# A nanobody against a helical face of a bacterial integrase

A leucine on one helix of the target, a bacterial integrase, lies beneath the CDR2 loop of the starting nanobody, with acidic residues on either side. CDR3 reaches across a neighbouring helix.

Target sequence: MIDHESQFLDFIVHRGVGSKDVVASSPVSYISYLNSVAKLIGRDITPALLRNESDVLKIARCISGKRKPKTIQNYCTAMRQYADMVAAKGL

Starting nanobody: QVQLQESGGGLVQAGGSLRLSCAASGSIIILNGNGWYRQAPGKQRELVAVIVRSKRVYADSVKGRFTISRDNAKNTVYLQMDSLRPEDTAVYYCNAKDPDDPEDLYWGQGTQVTVSS

All structures and outcomes here are computed, with no laboratory measurement behind them. Each trial mutates the incumbent, the best binder so far. Numbering is sequential along each chain and follows no antibody scheme.

## CDR1, CDR3 and the surface around target Val28

G33F replaces a CDR1 glycine that only grazes target Val28. Following G33F, the complex shows essentially unchanged predicted binding, and the starting design remains the incumbent. The new ring rests against target Val28 and Ile31, but this added contact brings no evident benefit.

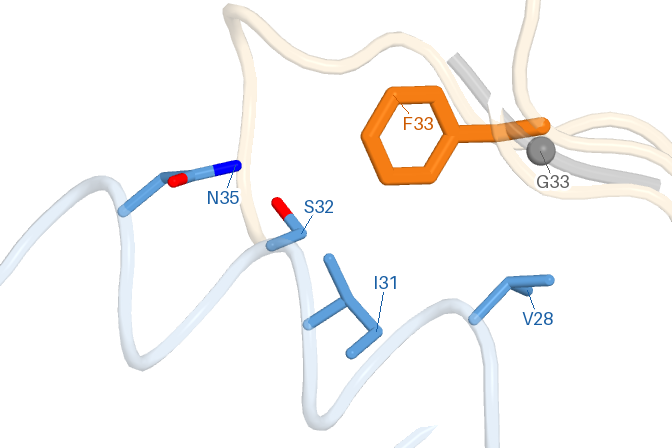
G33F, with the old residue in gray, the new in orange, and target Val28, Ile31, Ser32 and Asn35 in blue. Dashes in these pictures mark polar contacts in a single prediction; the description keeps to bonds found in a majority of the models.

P99S changes a CDR3 proline that has no steady contact with the target. The variant's modelled engagement likely remains steady, and the mutation is not kept. Ser99 makes a backbone hydrogen bond to target Ser32, and binder Asp100 bonds to target Ser36. These gains may be offset as binder Pro102 and Glu103 release target Tyr75 and Thr71.

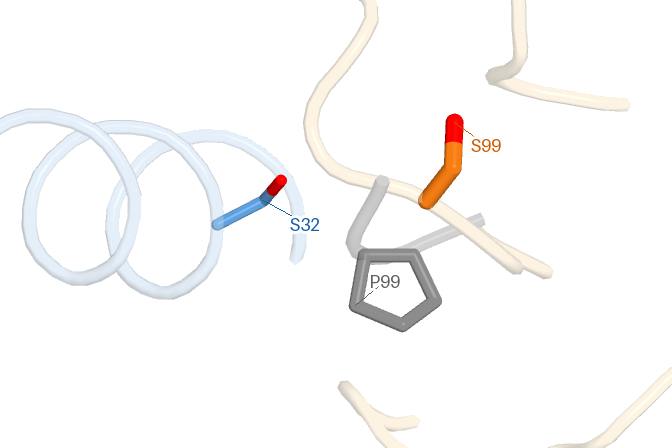
P99S beside target Ser32.

P99L puts leucine in place of the same unengaged proline. Our calculations indicate that P99L strongly favors complex formation, and the variant becomes the incumbent. Leu99 packs against target Val28 and Ile31 and makes a backbone hydrogen bond to target Asn35. The target Tyr75 and Thr71 contacts are lost again. Since serine also removes the proline, the gain probably comes from leucine's fit on this nonpolar patch.

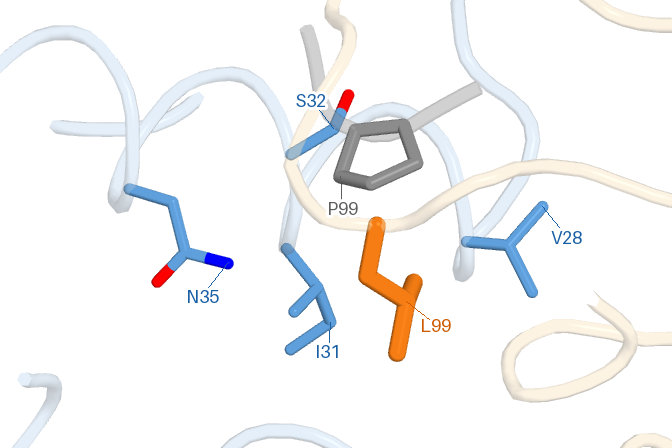
P99L with target Val28, Ile31, Ser32 and Asn35.

P102L alters a CDR3 proline that now rests on target Tyr33 and Ser36. Predicted binding is weaker than the incumbent's. Leu102 retains target Ser36 but trades Tyr33 for Arg67 and Tyr75. Backbone hydrogen bonds form to target Ser32, while binder Lys55 loses its salt bridge to target Asp10. Proline may hold the loop in a more suitable shape.

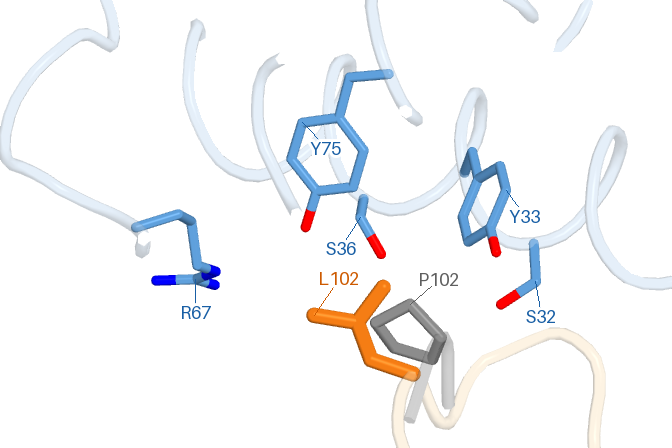
P102L among target Tyr33, Ser36, Arg67 and Tyr75.

N95H enlarges a CDR3 asparagine that lightly touches target Ser26. Following N95H, the complex shows impaired binding in the model. His95 packs against and hydrogen-bonds to that serine, and binder Leu47 and Val50 gain contact with target Pro27. These added contacts do not explain the decline.

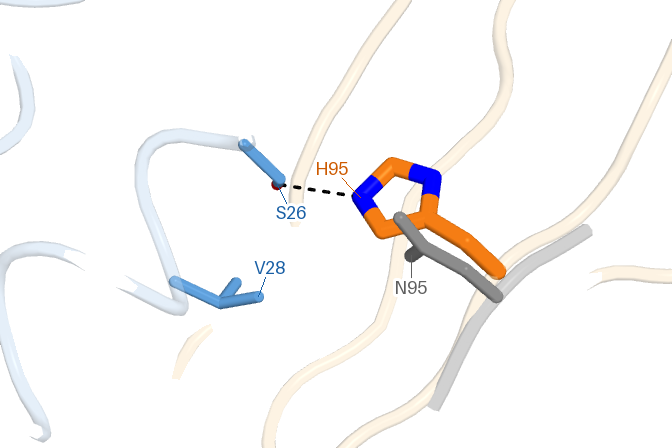
N95H near target Ser26 and Val28.

D98N removes the charge from a CDR3 aspartate that skims target Ser32. Predicted engagement likely holds steady, and Asp98 stays. The asparagine is equally peripheral, and a new hydrogen bond from binder Lys97 to target Ser32 gives no clear advantage.

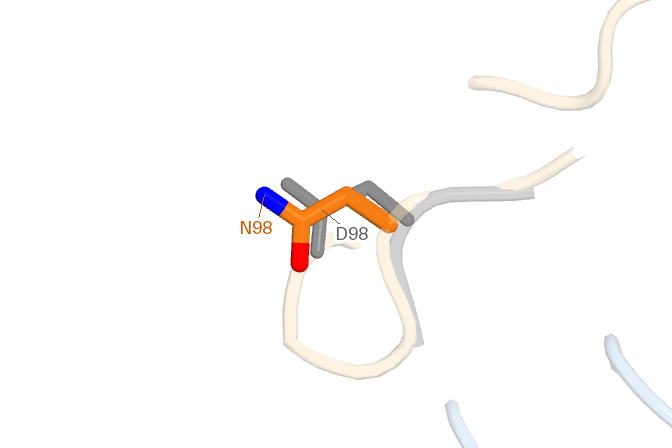
D98N, with no target residue close enough to draw.

L105T shortens a CDR3 leucine lying loosely against target Val23, Ser26, Val28 and Ser29. Our calculations indicate that it disfavors complex formation. Threonine keeps only a glancing contact with Ser29, suggesting that leucine's broad, light coverage is useful.

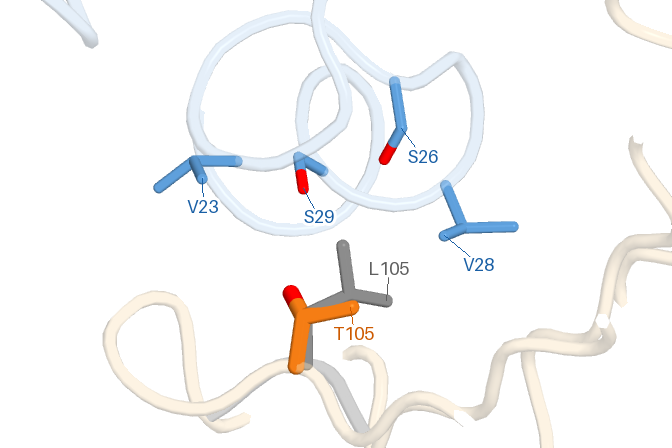
L105T facing target Val23, Ser26, Val28 and Ser29.

## CDR2, the target's first helix and nearby CDR1

K55P replaces a CDR2 lysine that lies along target Ser6 and Leu9 and forms a salt bridge with Asp10. This variant's computed binding is weaker than the incumbent's. Of those partners, proline keeps only Ser6, although binder Val52 gains contact with target Ile31. Lost Leu9 packing or proline's restricted backbone could be responsible.

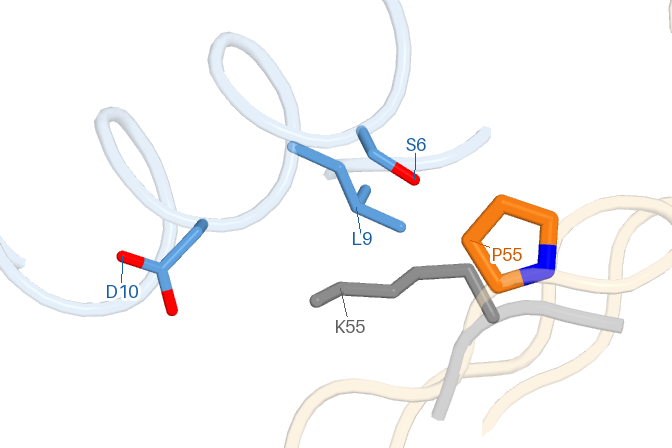
K55P with target Ser6, Leu9 and Asp10.

N34R introduces a long, positive side chain at a CDR1 asparagine that brushes target Val28. Following N34R, predicted binding is about the same, and the incumbent stands. Arginine also only brushes Val28, apparently finding no partner for its charge.

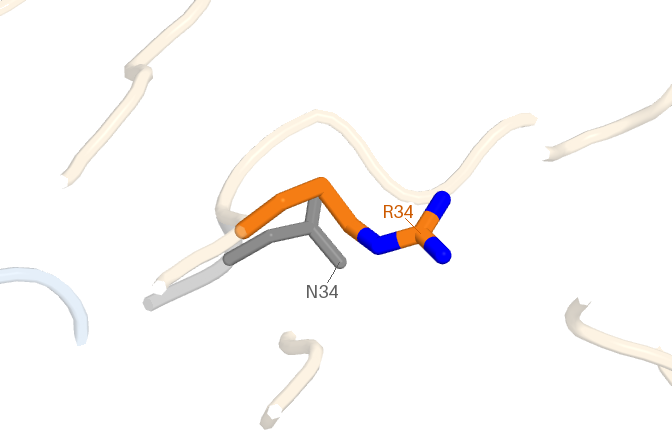
N34R, with no target residue within drawing range.

R53F exchanges the CDR2 arginine that forms a salt bridge with target Glu5 for an aromatic residue. The variant's modelled engagement likely fades sharply. Phenylalanine scarcely reaches Glu5, and the bridge from binder Lys55 to target Asp10 also disappears. A nonpolar ring seems a poor match for this acidic surface.

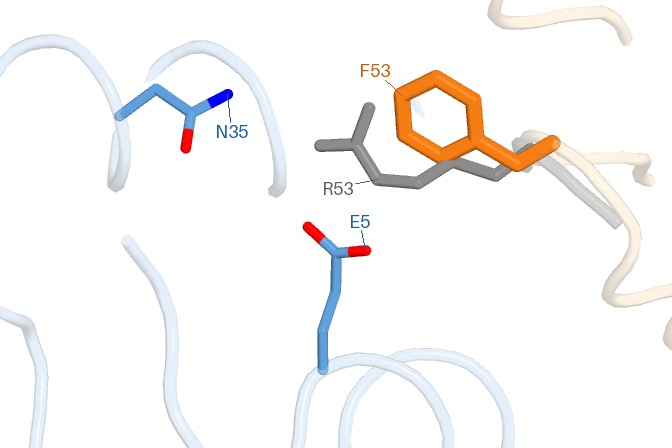
R53F near target Glu5 and Asn35.

V57Q puts a polar side chain where a CDR2 valine sits against target Leu9, Asp10 and Val13. The calculations indicate that V57Q disfavors the complex. Glutamine keeps those contacts and hydrogen-bonds to Asp10, and binder Val52 meets target Ile31. However, binder Lys55 loses its salt bridge and binder Val50 leaves target Leu9, so the longer side chain may disturb its neighbours.

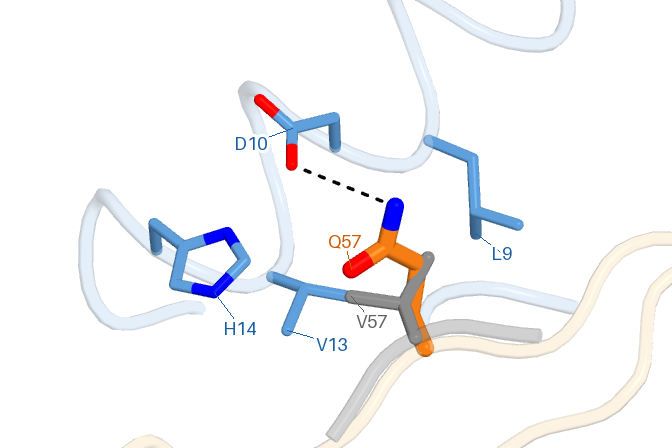
V57Q against target Leu9, Asp10, Val13 and His14.

R53Y substitutes tyrosine for the arginine paired with target Glu5. Binding is predicted to be weaker than the incumbent's. Tyrosine packs against Glu5 and binder Val52 reaches target Ile31, but neither contact appears to make up for the missing charge pair.

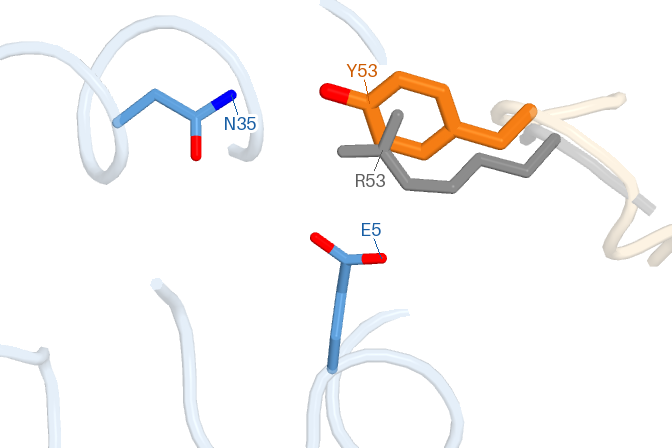
R53Y near target Glu5 and Asn35.

## CDR3 along target Val23 to Asn35

L105F places a ring where leucine loosely spans target Val23, Ser26, Val28 and Ser29. Following L105F, the complex shows greatly impaired predicted binding. Phenylalanine settles against Val23 alone, perhaps because it is too bulky and rigid to follow this surface.

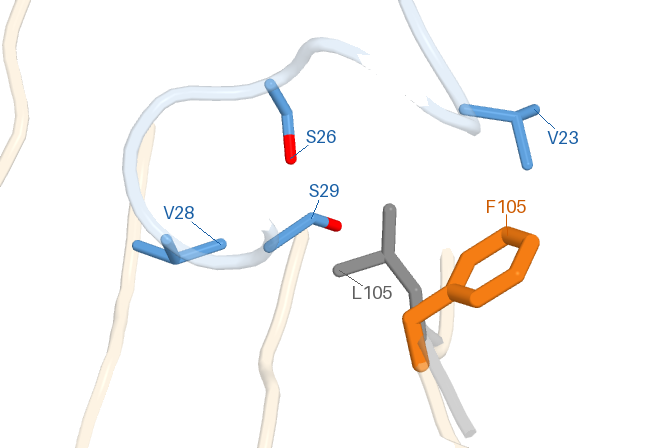
L105F with target Val23, Ser26, Val28 and Ser29.

L105D turns the same lightly engaged leucine into a short acidic residue. Computed engagement likely falls steeply. Aspartate hydrogen-bonds to target Ser29, which probably cannot repay the loss of nonpolar coverage and the cost of partly shielding a charge from water.

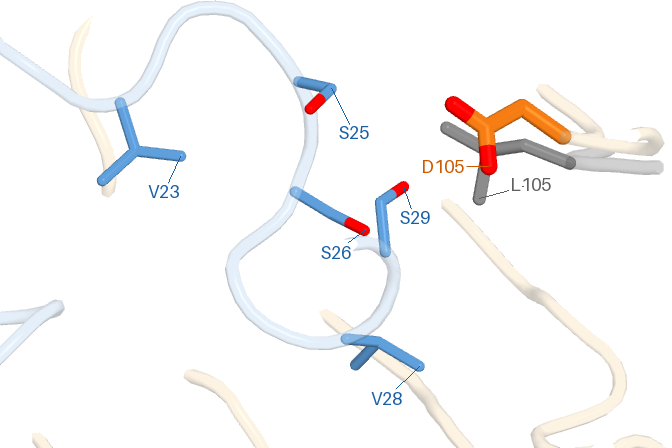
L105D with target Val23, Ser25, Ser26, Val28 and Ser29.

L99Q replaces the leucine that covers target Val28 and Ile31 and has a backbone hydrogen bond with Asn35. Our calculations indicate that it strongly disfavors complex formation. Glutamine holds no lasting target contact, although binder Val52 and Glu103 pick up target Ile31 and Thr71. Glutamine is close to leucine in size, so the result points to a need for nonpolar character here.

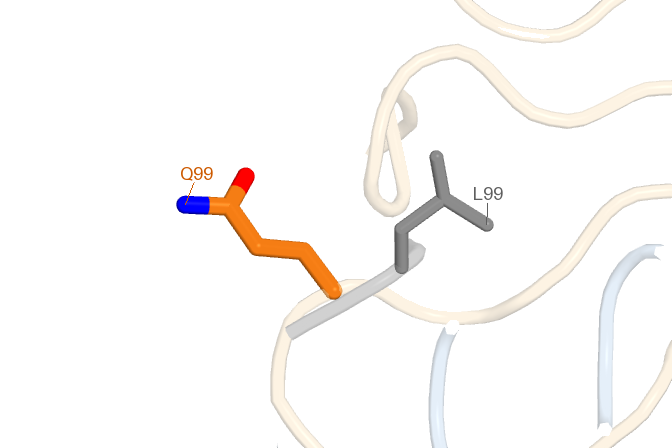
L99Q, with the old binder laid onto the new pose and no target residue close enough to draw.

D100E lengthens a CDR3 aspartate that just reaches target Asn35. Predicted binding is on par with the incumbent's, and the mutation is not carried forward. Glutamate hydrogen-bonds to Asn35, a contact that may be worth little more than the bonds to water it replaces.

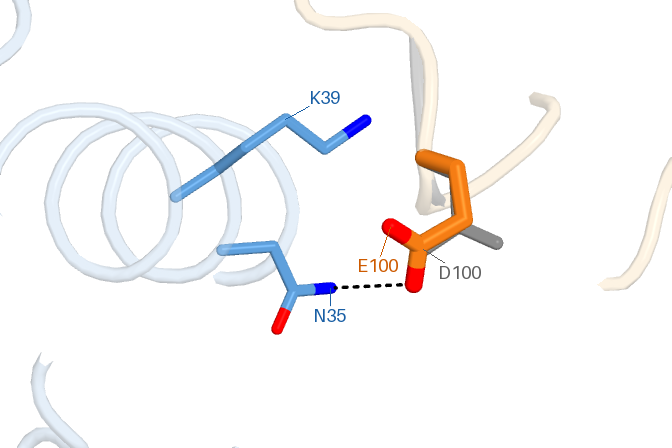
D100E beside target Asn35 and Lys39.

## CDR2 at target Glu5 and Ser6

K55T shortens the lysine that contacts target Ser6 and Leu9 and pairs with Asp10. Following K55T, the complex shows improved predicted binding, and the variant becomes the incumbent. Threonine gives up the salt bridge but keeps both packing contacts and adds a hydrogen bond to Ser6. Unlike proline, it preserves the Leu9 contact, and it probably costs less to hold in place than a flexible lysine.

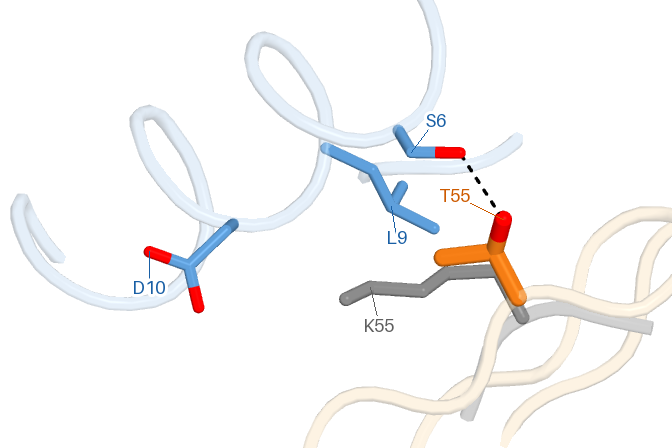
K55T with target Ser6, Leu9 and Asp10.

R53L removes the arginine that, in this incumbent, both packs against target Glu5 and forms a salt bridge with it. The variant's modelled engagement likely fades. Leucine hardly contacts Glu5, and as with both aromatic replacements, the missing positive charge is the likely cause.

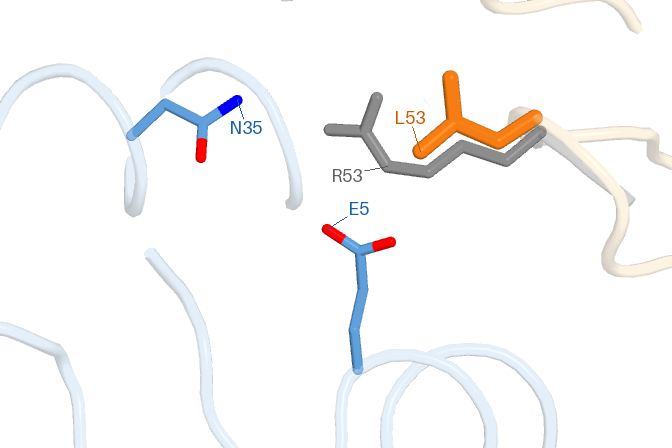
R53L near target Glu5 and Asn35.

## The whole interface

The best design carries P99L/K55T. It is predicted to bind far better than the starting nanobody, with moderate confidence in the modelled interface.

Final nanobody: QVQLQESGGGLVQAGGSLRLSCAASGSIIILNGNGWYRQAPGKQRELVAVIVRSTRVYADSVKGRFTISRDNAKNTVYLQMDSLRPEDTAVYYCNAKDLDDPEDLYWGQGTQVTVSS

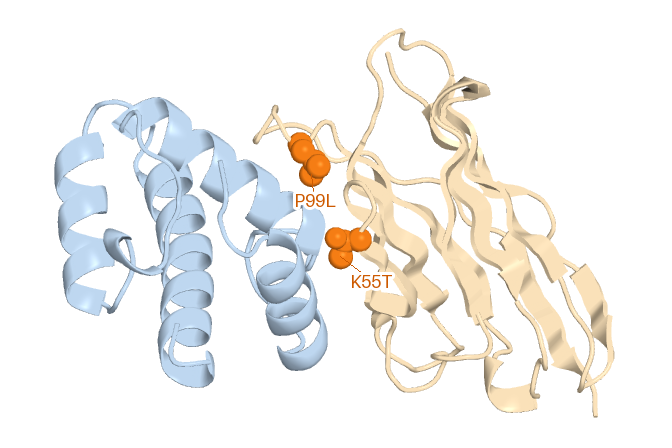
The final complex, with the target in pale blue, the binder in pale orange and the P99L/K55T side chains as orange spheres.

In CDR3, the predictions favor leucine at position 99, covering target Val28 and Ile31. They also favor keeping binder Pro102 against target Tyr33 and Ser36, and binder Asn95 at target Ser26. Binder Leu105 is preferred over threonine, phenylalanine and aspartate despite its faint contacts.

In CDR2, they favor a positive Arg53 opposite target Glu5, a compact Thr55 that hydrogen-bonds to target Ser6, and a small, nonpolar Val57 over target Leu9 and Val13. Binder Val50 and Val52 also cover target Leu9, and binder Lys97 lies across target Val28, Ser29 and Ser32, but these positions are untested.

The predictions argue against polar side chains at binder positions 57, 99 and 105, uncharged hydrophobic or aromatic ones at 53, and proline at 55. They give little reward to an extra hydrogen bond by itself, especially when it comes at the expense of nonpolar packing.